Q: The target is an archaeal translation elongation factor-like protein.

Target sequence: MSGEAVGRVFAYFKNVNVAAVELVAPLSVGDRIRITGATTDIEMTVDSMEIDRVPIESATAGQSVGLLVPERVRTNDQVSMA

Starting minibinder: MSLSKRMYEILEELLEEVEEPLKAEGLGGVYEELKDIVDEYKGMEMSPDEIRTAYKQVKFLYKLNKGDFSEEVIEIFEKKLEEMKEVVEALQ

Modelled complex:
Amino acid sequence: MSGEAVGRVFAYFKNVNVAAVELVAPLSVGDRIRITGATTDIEMTVDSMEIDRVPIESATAGQSVGLLVPERVRTNDQVSMA
Amino acid sequence: MSLSKRMYEILEELLEEVEEPLKAEGLGGVYEELKDIVDEYKGMEMSPDEIRTAYKQVKFLYKLNKGDFSEEVIEIFEKKLEEMKEVVEALQ
């Protein structure tokens, strides 16, 4: 479970602290994830997730979701299950 | 013109065309987010993956904010997103 790939960050929107993530595996509100990259290493709980500003409880591979993140992340940062 | 140069031209045109209406509508923050996207590609020879990523980034920004946009801004974004989509399709 830990370390399994979940997705990849393709944008970060600083005014709302939202990371845009393209998923390669299922993700649900409540999951623990780790976001890692050259300048990023954070662990967080998915407290909220959205598609087109609509809150959702879960998403599947192939979907692009907005995640509220505690700090800046970068394009190409990896998202994995913590 | 290479697909990389064409994509950047479209990004730059989008940024230029929406500056005034976004700011007039109180959406200067969205303009800043778009500018940040466009600036990351300045002077870059984009790979096919980077071209696809630029399209996804602008599309996501648009979808995230379109409910707040005027018809003028919507028309500009949709025109430019279609132009970007054509560049992405040309990569095939």

A: All structures and outcomes here are computed predictions, not measurements.

Q: The binder's Asp36, in helix 2, forms a salt bridge with the target's Lys14. Would Asp36Leu be predicted to bind less well than the starting design?

A: Yes, less well. Leucine only grazes Lys14, and the binder's Gly29 loses its backbone hydrogen bond to the target's Asn15. The likely cost is the missing charge pair, which a hydrocarbon side chain cannot supply. The starting design remains the working design.

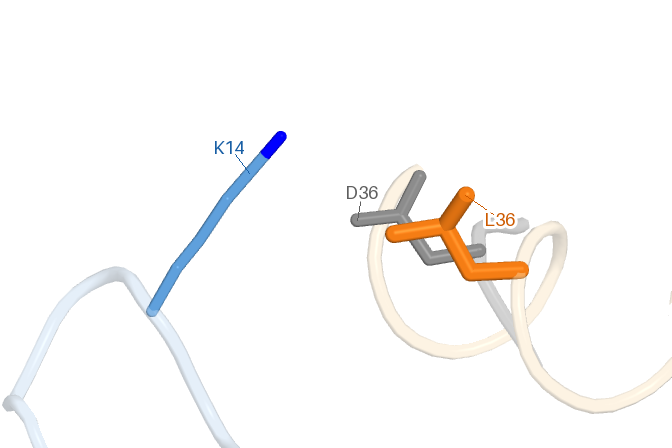
Asp36Leu beside the target's Lys14, with the old side chain gray, the new one orange and target residues blue. Only one of the repeated predictions is pictured each time, with dashes for its possible hydrogen bonds; the text goes by what most predictions agree on, which may be fewer bonds.

Q: Gly29 makes that bond to Asn15, while the binder's Phe60, in helix 3, rests against the target's Phe10, Phe13, Ala20, Ser64 and Val65. Characterise the predicted outcome of Gly29Asn + Phe60Val.

A: Impaired binding. Asn29 leans on Asn15 without the hydrogen bond, Val60 reaches only Phe10 and Phe13, and the binder's Asp68 loses its salt bridge to the target's Arg53. Valine probably leaves this largely hydrophobic patch underfilled, though either mutation could contribute.

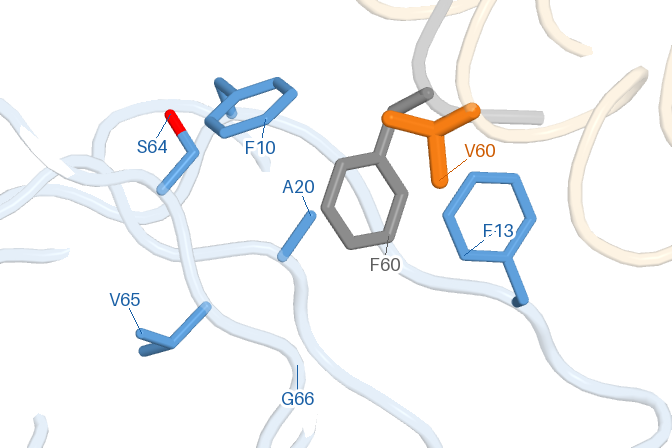
Phe60Val with the target's Phe10, Phe13, Ala20, Ser64, Val65 and Gly66.

Q: The binder's Glu32 has no steady target contact. Its Leu64, in helix 3, touches the target's Phe13 and makes a backbone hydrogen bond to Arg53. Is Glu32Arg + Leu64Val a predicted gain or loss for binding?

A: Seemingly a large loss. No reliable bound arrangement emerges, so there are no new contacts to explain it. Valine's branching near the backbone suits helices poorly, but the charge reversal at 32 could also be responsible.

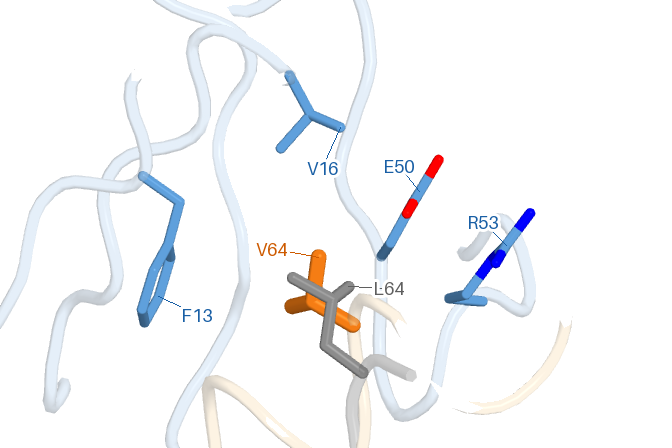
Leu64Val with the target's Phe13, Val16, Glu50 and Arg53.

Q: The binder's Glu33, in helix 2, lies against the target's Phe13 and hydrogen-bonds to the backbone of Lys14 and Asn15. Would Glu33Ser + Phe60Asn, which also replaces the ring on the hydrophobic patch, improve on the working design?

A: No, it is a major predicted setback, with no trustworthy placement on the target. Serine may be too short to reach the loop backbone, and asparagine is a small, polar substitute for phenylalanine. Their effects cannot be separated.

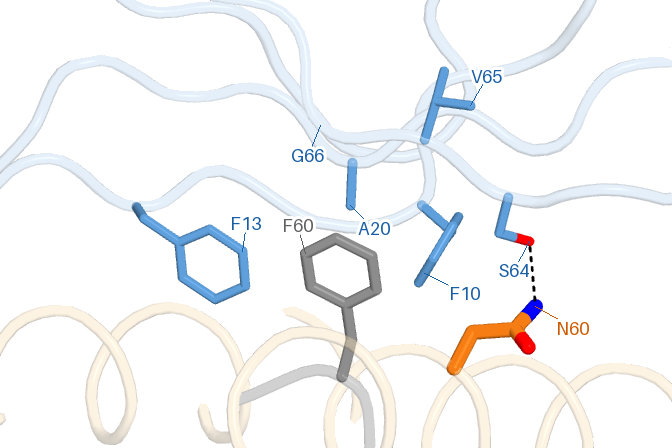
Phe60Asn with the target's Phe10, Phe13, Ala20, Ser64, Val65 and Gly66.

Q: Does Leu64Asn alone, replacing the leucine that touches the target's Phe13, compromise recognition?

A: No, predicted recognition is about the same. Asn64 keeps the backbone bond to Arg53 and lies against that residue instead of Phe13, while the binder's Gly29 and Glu33 lose their bonds to Asn15. The new packing may offset those losses, so position 64 apparently need not be hydrophobic. The working design keeps leucine.

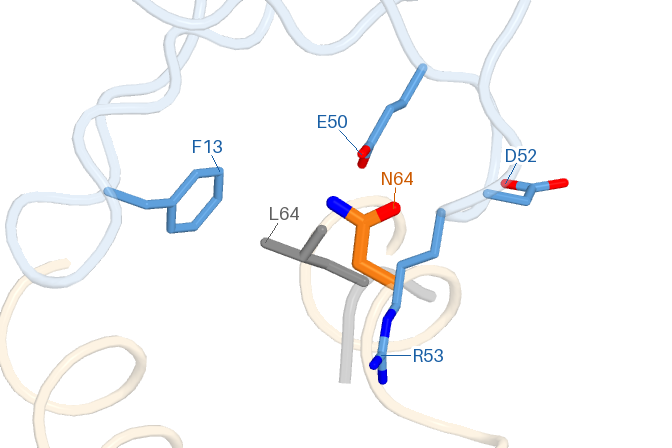
Leu64Asn with the target's Phe13, Glu50, Asp52 and Arg53.

Q: The binder's Lys56, in helix 3, lies on the target's Phe10 and pairs with Glu22, while Glu33 holds the Lys14–Asn15 backbone. Would Glu33Tyr + Lys56Phe be expected to bind less well?

A: Yes, far less well, and the complex cannot be modelled with confidence. Both mutations replace a flexible, charged side chain with a rigid ring. Crowding or lost polar contacts are plausible causes, at either site.

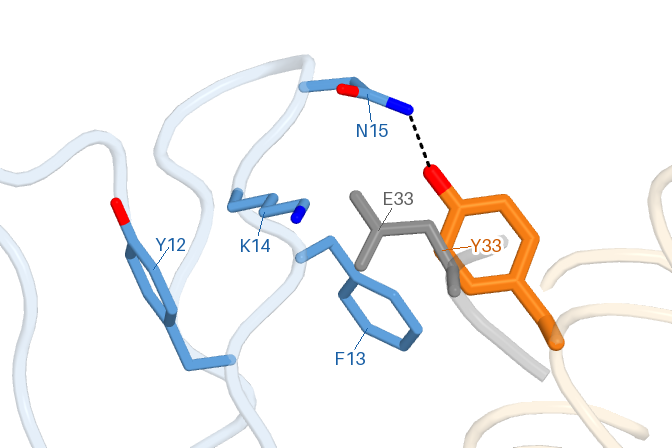
Glu33Tyr with the target's Tyr12, Phe13, Lys14 and Asn15.

Q: Glu33Gln + Phe60Ile changes two binder residues that touch the target's Phe13. How would you characterise its predicted outcome?

A: Severely impaired binding, without a dependable bound structure. Glutamine keeps glutamate's length but lacks the charge that favors accepting backbone hydrogen bonds. Isoleucine stays hydrophobic but lacks a flat ring. Either difference might matter, despite the chemical resemblance.

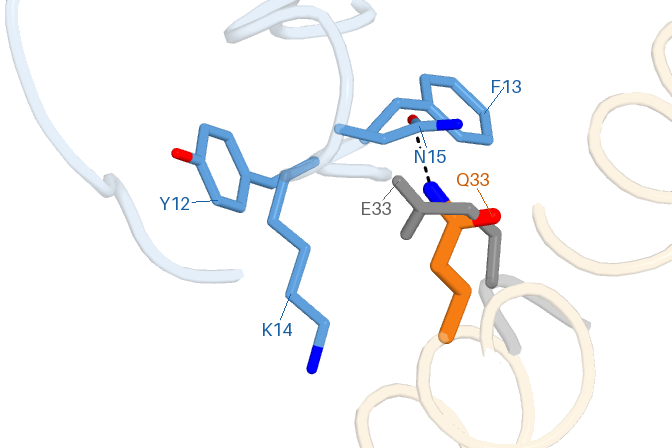
Glu33Gln with the target's Tyr12, Phe13, Lys14 and Asn15.

Q: Next to Lys56, which touches the target's Phe10 and Glu22, the binder's Gln57 rests on Phe10 and hydrogen-bonds to its backbone. Is Lys56Pro + Gln57Lys a gain or a loss?

A: The predictions indicate a heavy loss and offer no credible binding geometry. Proline could disrupt helix 3, and lysine cannot both donate and accept hydrogen bonds as glutamine's amide does. Neither explanation is isolated here.

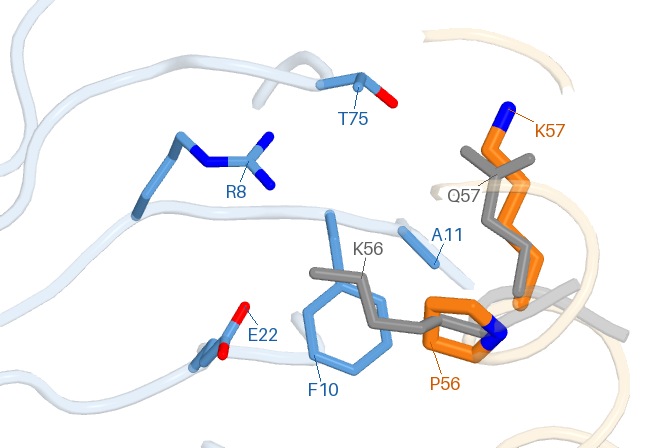
Lys56Pro + Gln57Lys with the target's Arg8, Phe10, Ala11, Glu22 and Thr75.

Q: The binder's Phe60 covers the hydrophobic patch, and its Lys63 lies against the target's Asp52. Would swapping in Phe60Tyr + Lys63Glu improve the working design?

A: No, it is a predicted setback. Tyr60 keeps the ring's contacts except Val65, and Glu63 has no steady partner. The binder's Asp36 and Leu64 gain packing against Lys14 and Asp52 respectively, while Gly29 loses its bond to Asn15. The added hydroxyl may fit poorly, or Asp52 may repel the glutamate.

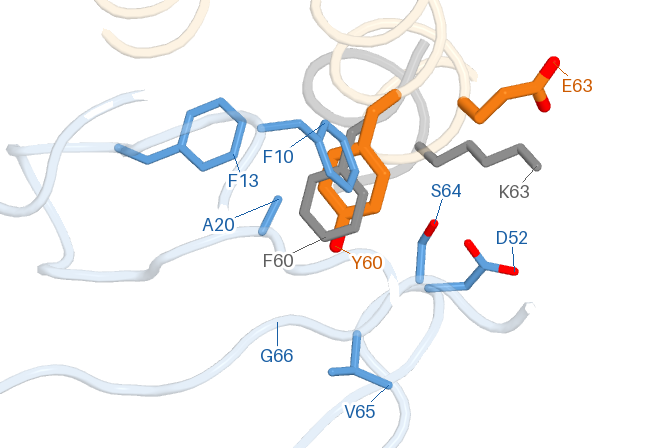
Phe60Tyr + Lys63Glu with the target's Phe10, Phe13, Ala20, Asp52, Ser64, Val65 and Gly66.

Q: Does Glu33Trp alone, at the binder position touching Phe13 and the Lys14–Asn15 backbone, compromise recognition?

A: Yes, predicted recognition suffers badly, and no convincing complex forms. This time position 33 is solely responsible. Together with the serine, tyrosine and glutamine variants, this suggests that the loop favors a slender carboxylate able to accept its hydrogen bonds.

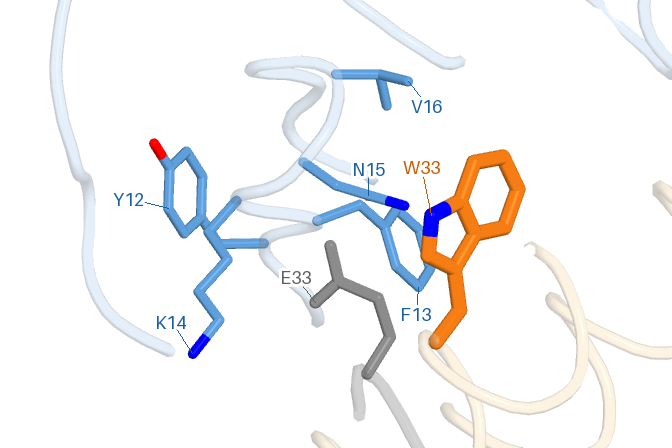
Glu33Trp with the target's Tyr12, Phe13, Lys14, Asn15 and Val16.

Q: The binder's Lys56 touches Phe10 and forms a salt bridge with Glu22, whereas its Gly67, later in helix 3, has no steady contact. Would Lys56Met + Gly67Gln bind less well?

A: No, it is predicted to bind far better, and it becomes the working design. Met56 packs against both Phe10 and Glu22, without the salt bridge. Gln67 lies along the target's Arg53 and hydrogen-bonds to it. Methionine may suit the aromatic neighbor while avoiding the cost of burying a charge, and glutamine adds a contact and favors a helix more than glycine does. The credit cannot be divided between them.

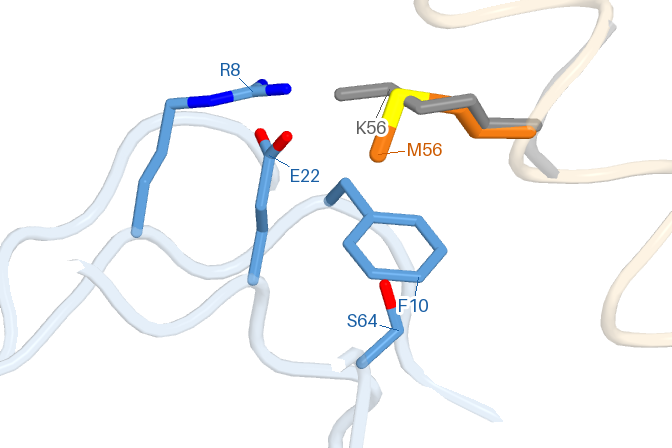
Lys56Met with the target's Arg8, Phe10, Glu22 and Ser64.

Q: The binder's Met56 now touches Phe10 and Glu22, and Phe60 touches Phe10, Phe13, Ala20 and Val65. Characterise the predicted outcome of Met56Tyr + Phe60Trp.

A: Greatly impaired binding. Tyr56 touches only Phe10, while Trp60 extends to the target's Ser64 and Gly66. The binder's Lys63 gains a salt bridge to Asp52, and its Leu64 loses packing against Arg53. These contacts do not readily explain so large a drop, though two bulkier rings a helical turn apart may fit awkwardly.

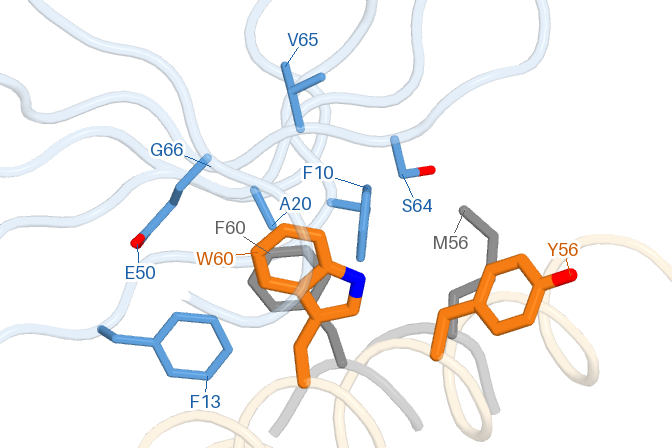
Met56Tyr + Phe60Trp with the target's Phe10, Phe13, Ala20, Glu50, Ser64, Val65 and Gly66.

Q: In the working design, Lys63 only brushes the target's Asp52 and Arg53, and Leu91, in helix 4, has no steady target contact. Is Lys63Gly + Leu91Ala a gain or a loss?

A: Seemingly a gain in predicted binding, so both mutations are carried forward. Gly63 scarcely meets Asp52, and Ala91 still has no partner. The binder's Phe60 gains contact with the target's Gly66, while Leu64 loses its packing on Arg53. Removing the lysine may let helix 3 settle more snugly, although an indirect effect of Ala91 is possible.

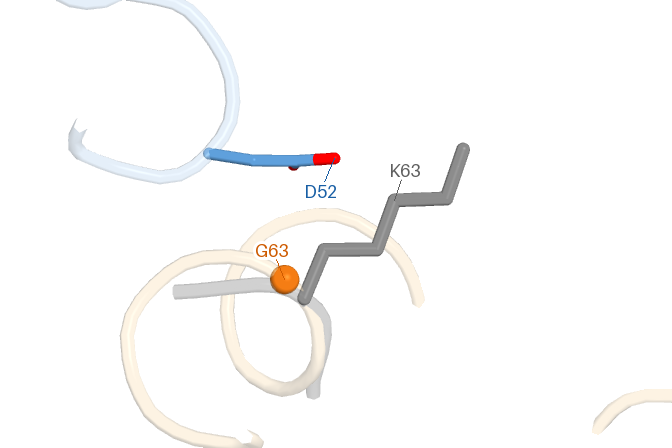
Lys63Gly beside the target's Asp52.

Q: The binder's Gly29 now makes only glancing contact with the target's Asn15. Would Gly29His improve the working design?

A: No, it is predicted to be a lateral change, and glycine stays. His29 also just skims Asn15, although the binder's Thr53 gains a hydrogen bond to the target's Arg8. This edge of the interface seems to have room for a side chain without rewarding this one.

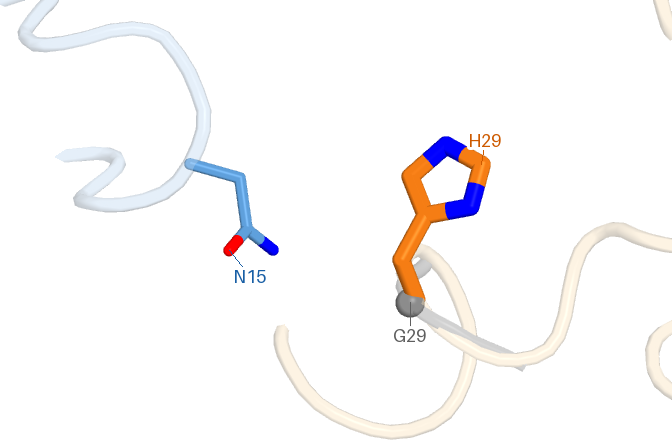
Gly29His beside the target's Asn15.

Q: The binder's Leu64 is left packing against the target's Phe13. Does Leu64Met compromise recognition?

A: No, predicted recognition improves, and methionine joins the working design. Met64 keeps the Phe13 contact and restores the backbone hydrogen bond to Arg53, while the binder's Thr53 bonds to Arg8. An unbranched, flexible side chain may rest on Phe13 while letting the backbone sit better. The Arg8 bond probably is not the whole explanation, since it also appears with Gly29His.

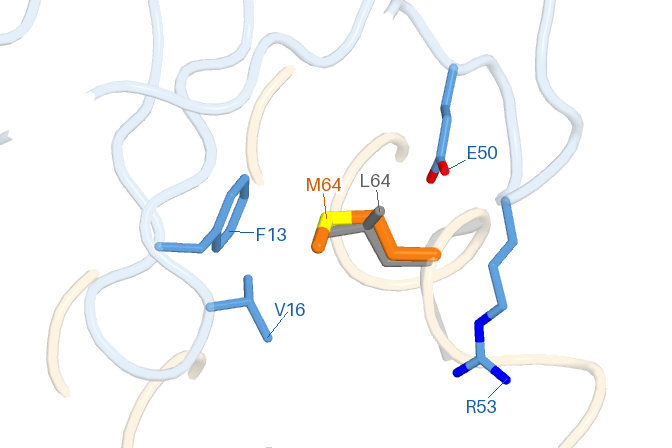
Leu64Met with the target's Phe13, Val16, Glu50 and Arg53.

Q: Neither the binder's Lys35, in helix 2, nor its Glu45, in a loop, steadily touches the target. Would Lys35Glu + Glu45Asp bind less well?

A: No, it is expected to bind about as well. Neither replacement reaches the target, which probably explains why even a charge reversal is tolerated. The working design is unchanged.

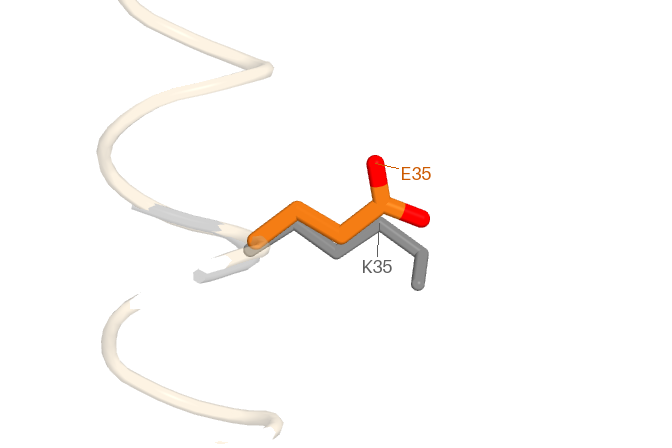
Lys35Glu, with no target residue near enough to be drawn.

Q: The binder's Leu61 rests on the target's Phe13, and Gly63 is barely in contact with Asp52. What is the predicted outcome of Leu61Val + Gly63Ile?

A: Strongly impaired binding. Val61 still touches Phe13 and Ile63 now presses on Asp52, but the binder's Phe60 loses the target's Ser64 and Gly66. Isoleucine may wedge the helix away, which would fit the earlier gain with glycine, though the shorter valine could also contribute.

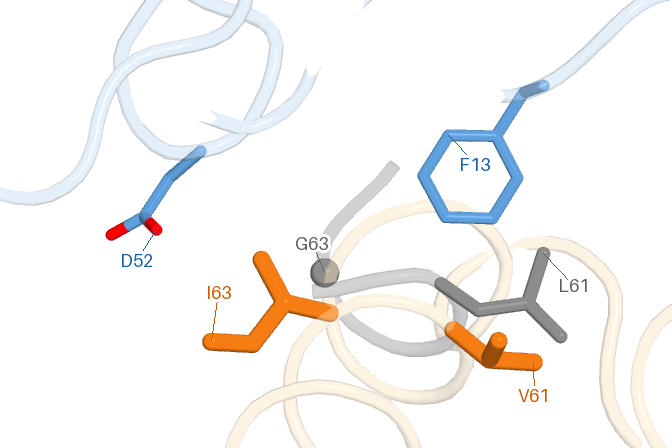
Leu61Val + Gly63Ile with the target's Phe13 and Asp52.

Q: Which design comes out best overall?

A: The one carrying Lys56Met + Lys63Gly + Leu64Met + Gly67Gln + Leu91Ala. It has a confidently modelled interface and is predicted to bind far better than the starting design.

Final sequence: MSLSKRMYEILEELLEEVEEPLKAEGLGGVYEELKDIVDEYKGMEMSPDEIRTAYMQVKFLYGMNKQDFSEEVIEIFEKKLEEMKEVVEAAQ

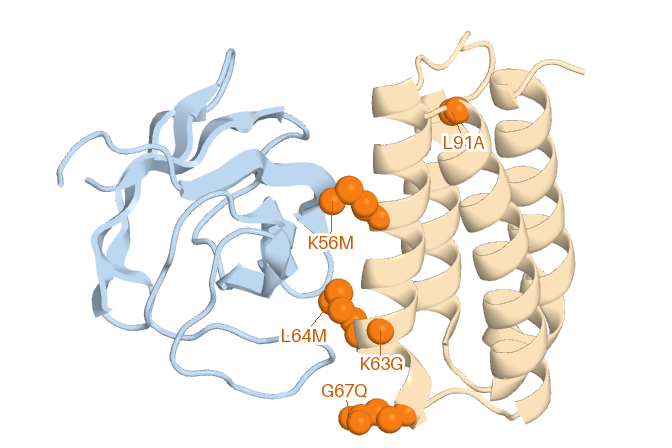
The final complex, with the target pale blue, the binder pale orange and side chains that differ from the start shown as orange spheres.

Q: What does this target want from a binder?

A: The predictions favor a helix laid across the target's Phe10 and Phe13. At its center is the binder's Phe60, which also reaches Ala20, Ser64, Val65 and Gly66. Every variant replacing it fares worse, though each carries a second mutation. Around it, the favored design has flexible methionines at 56 and 64, leucine at 61, and Gln57 bonding to the Phe10 backbone and Thr75.

Polar contacts surround that core. The binder's Glu33 holds the Asn15 backbone, and Asp36 pairs with Lys14, where single mutations support keeping both acids. The binder's Gln67 and Asp68 engage the target's Arg53. Its Arg52, Thr53 and Lys66 meet the target's Glu22, Arg8 and Asp52 respectively, though these three binder positions are untested.

The predictions also favor leaving position 63 small. With the caution that paired mutations share the blame, they argue against rings at 33 or 56, proline within helix 3, and valine at 61 or 64. Extra contacts alone do not ensure better predicted binding, and fit around Phe60 appears to matter more.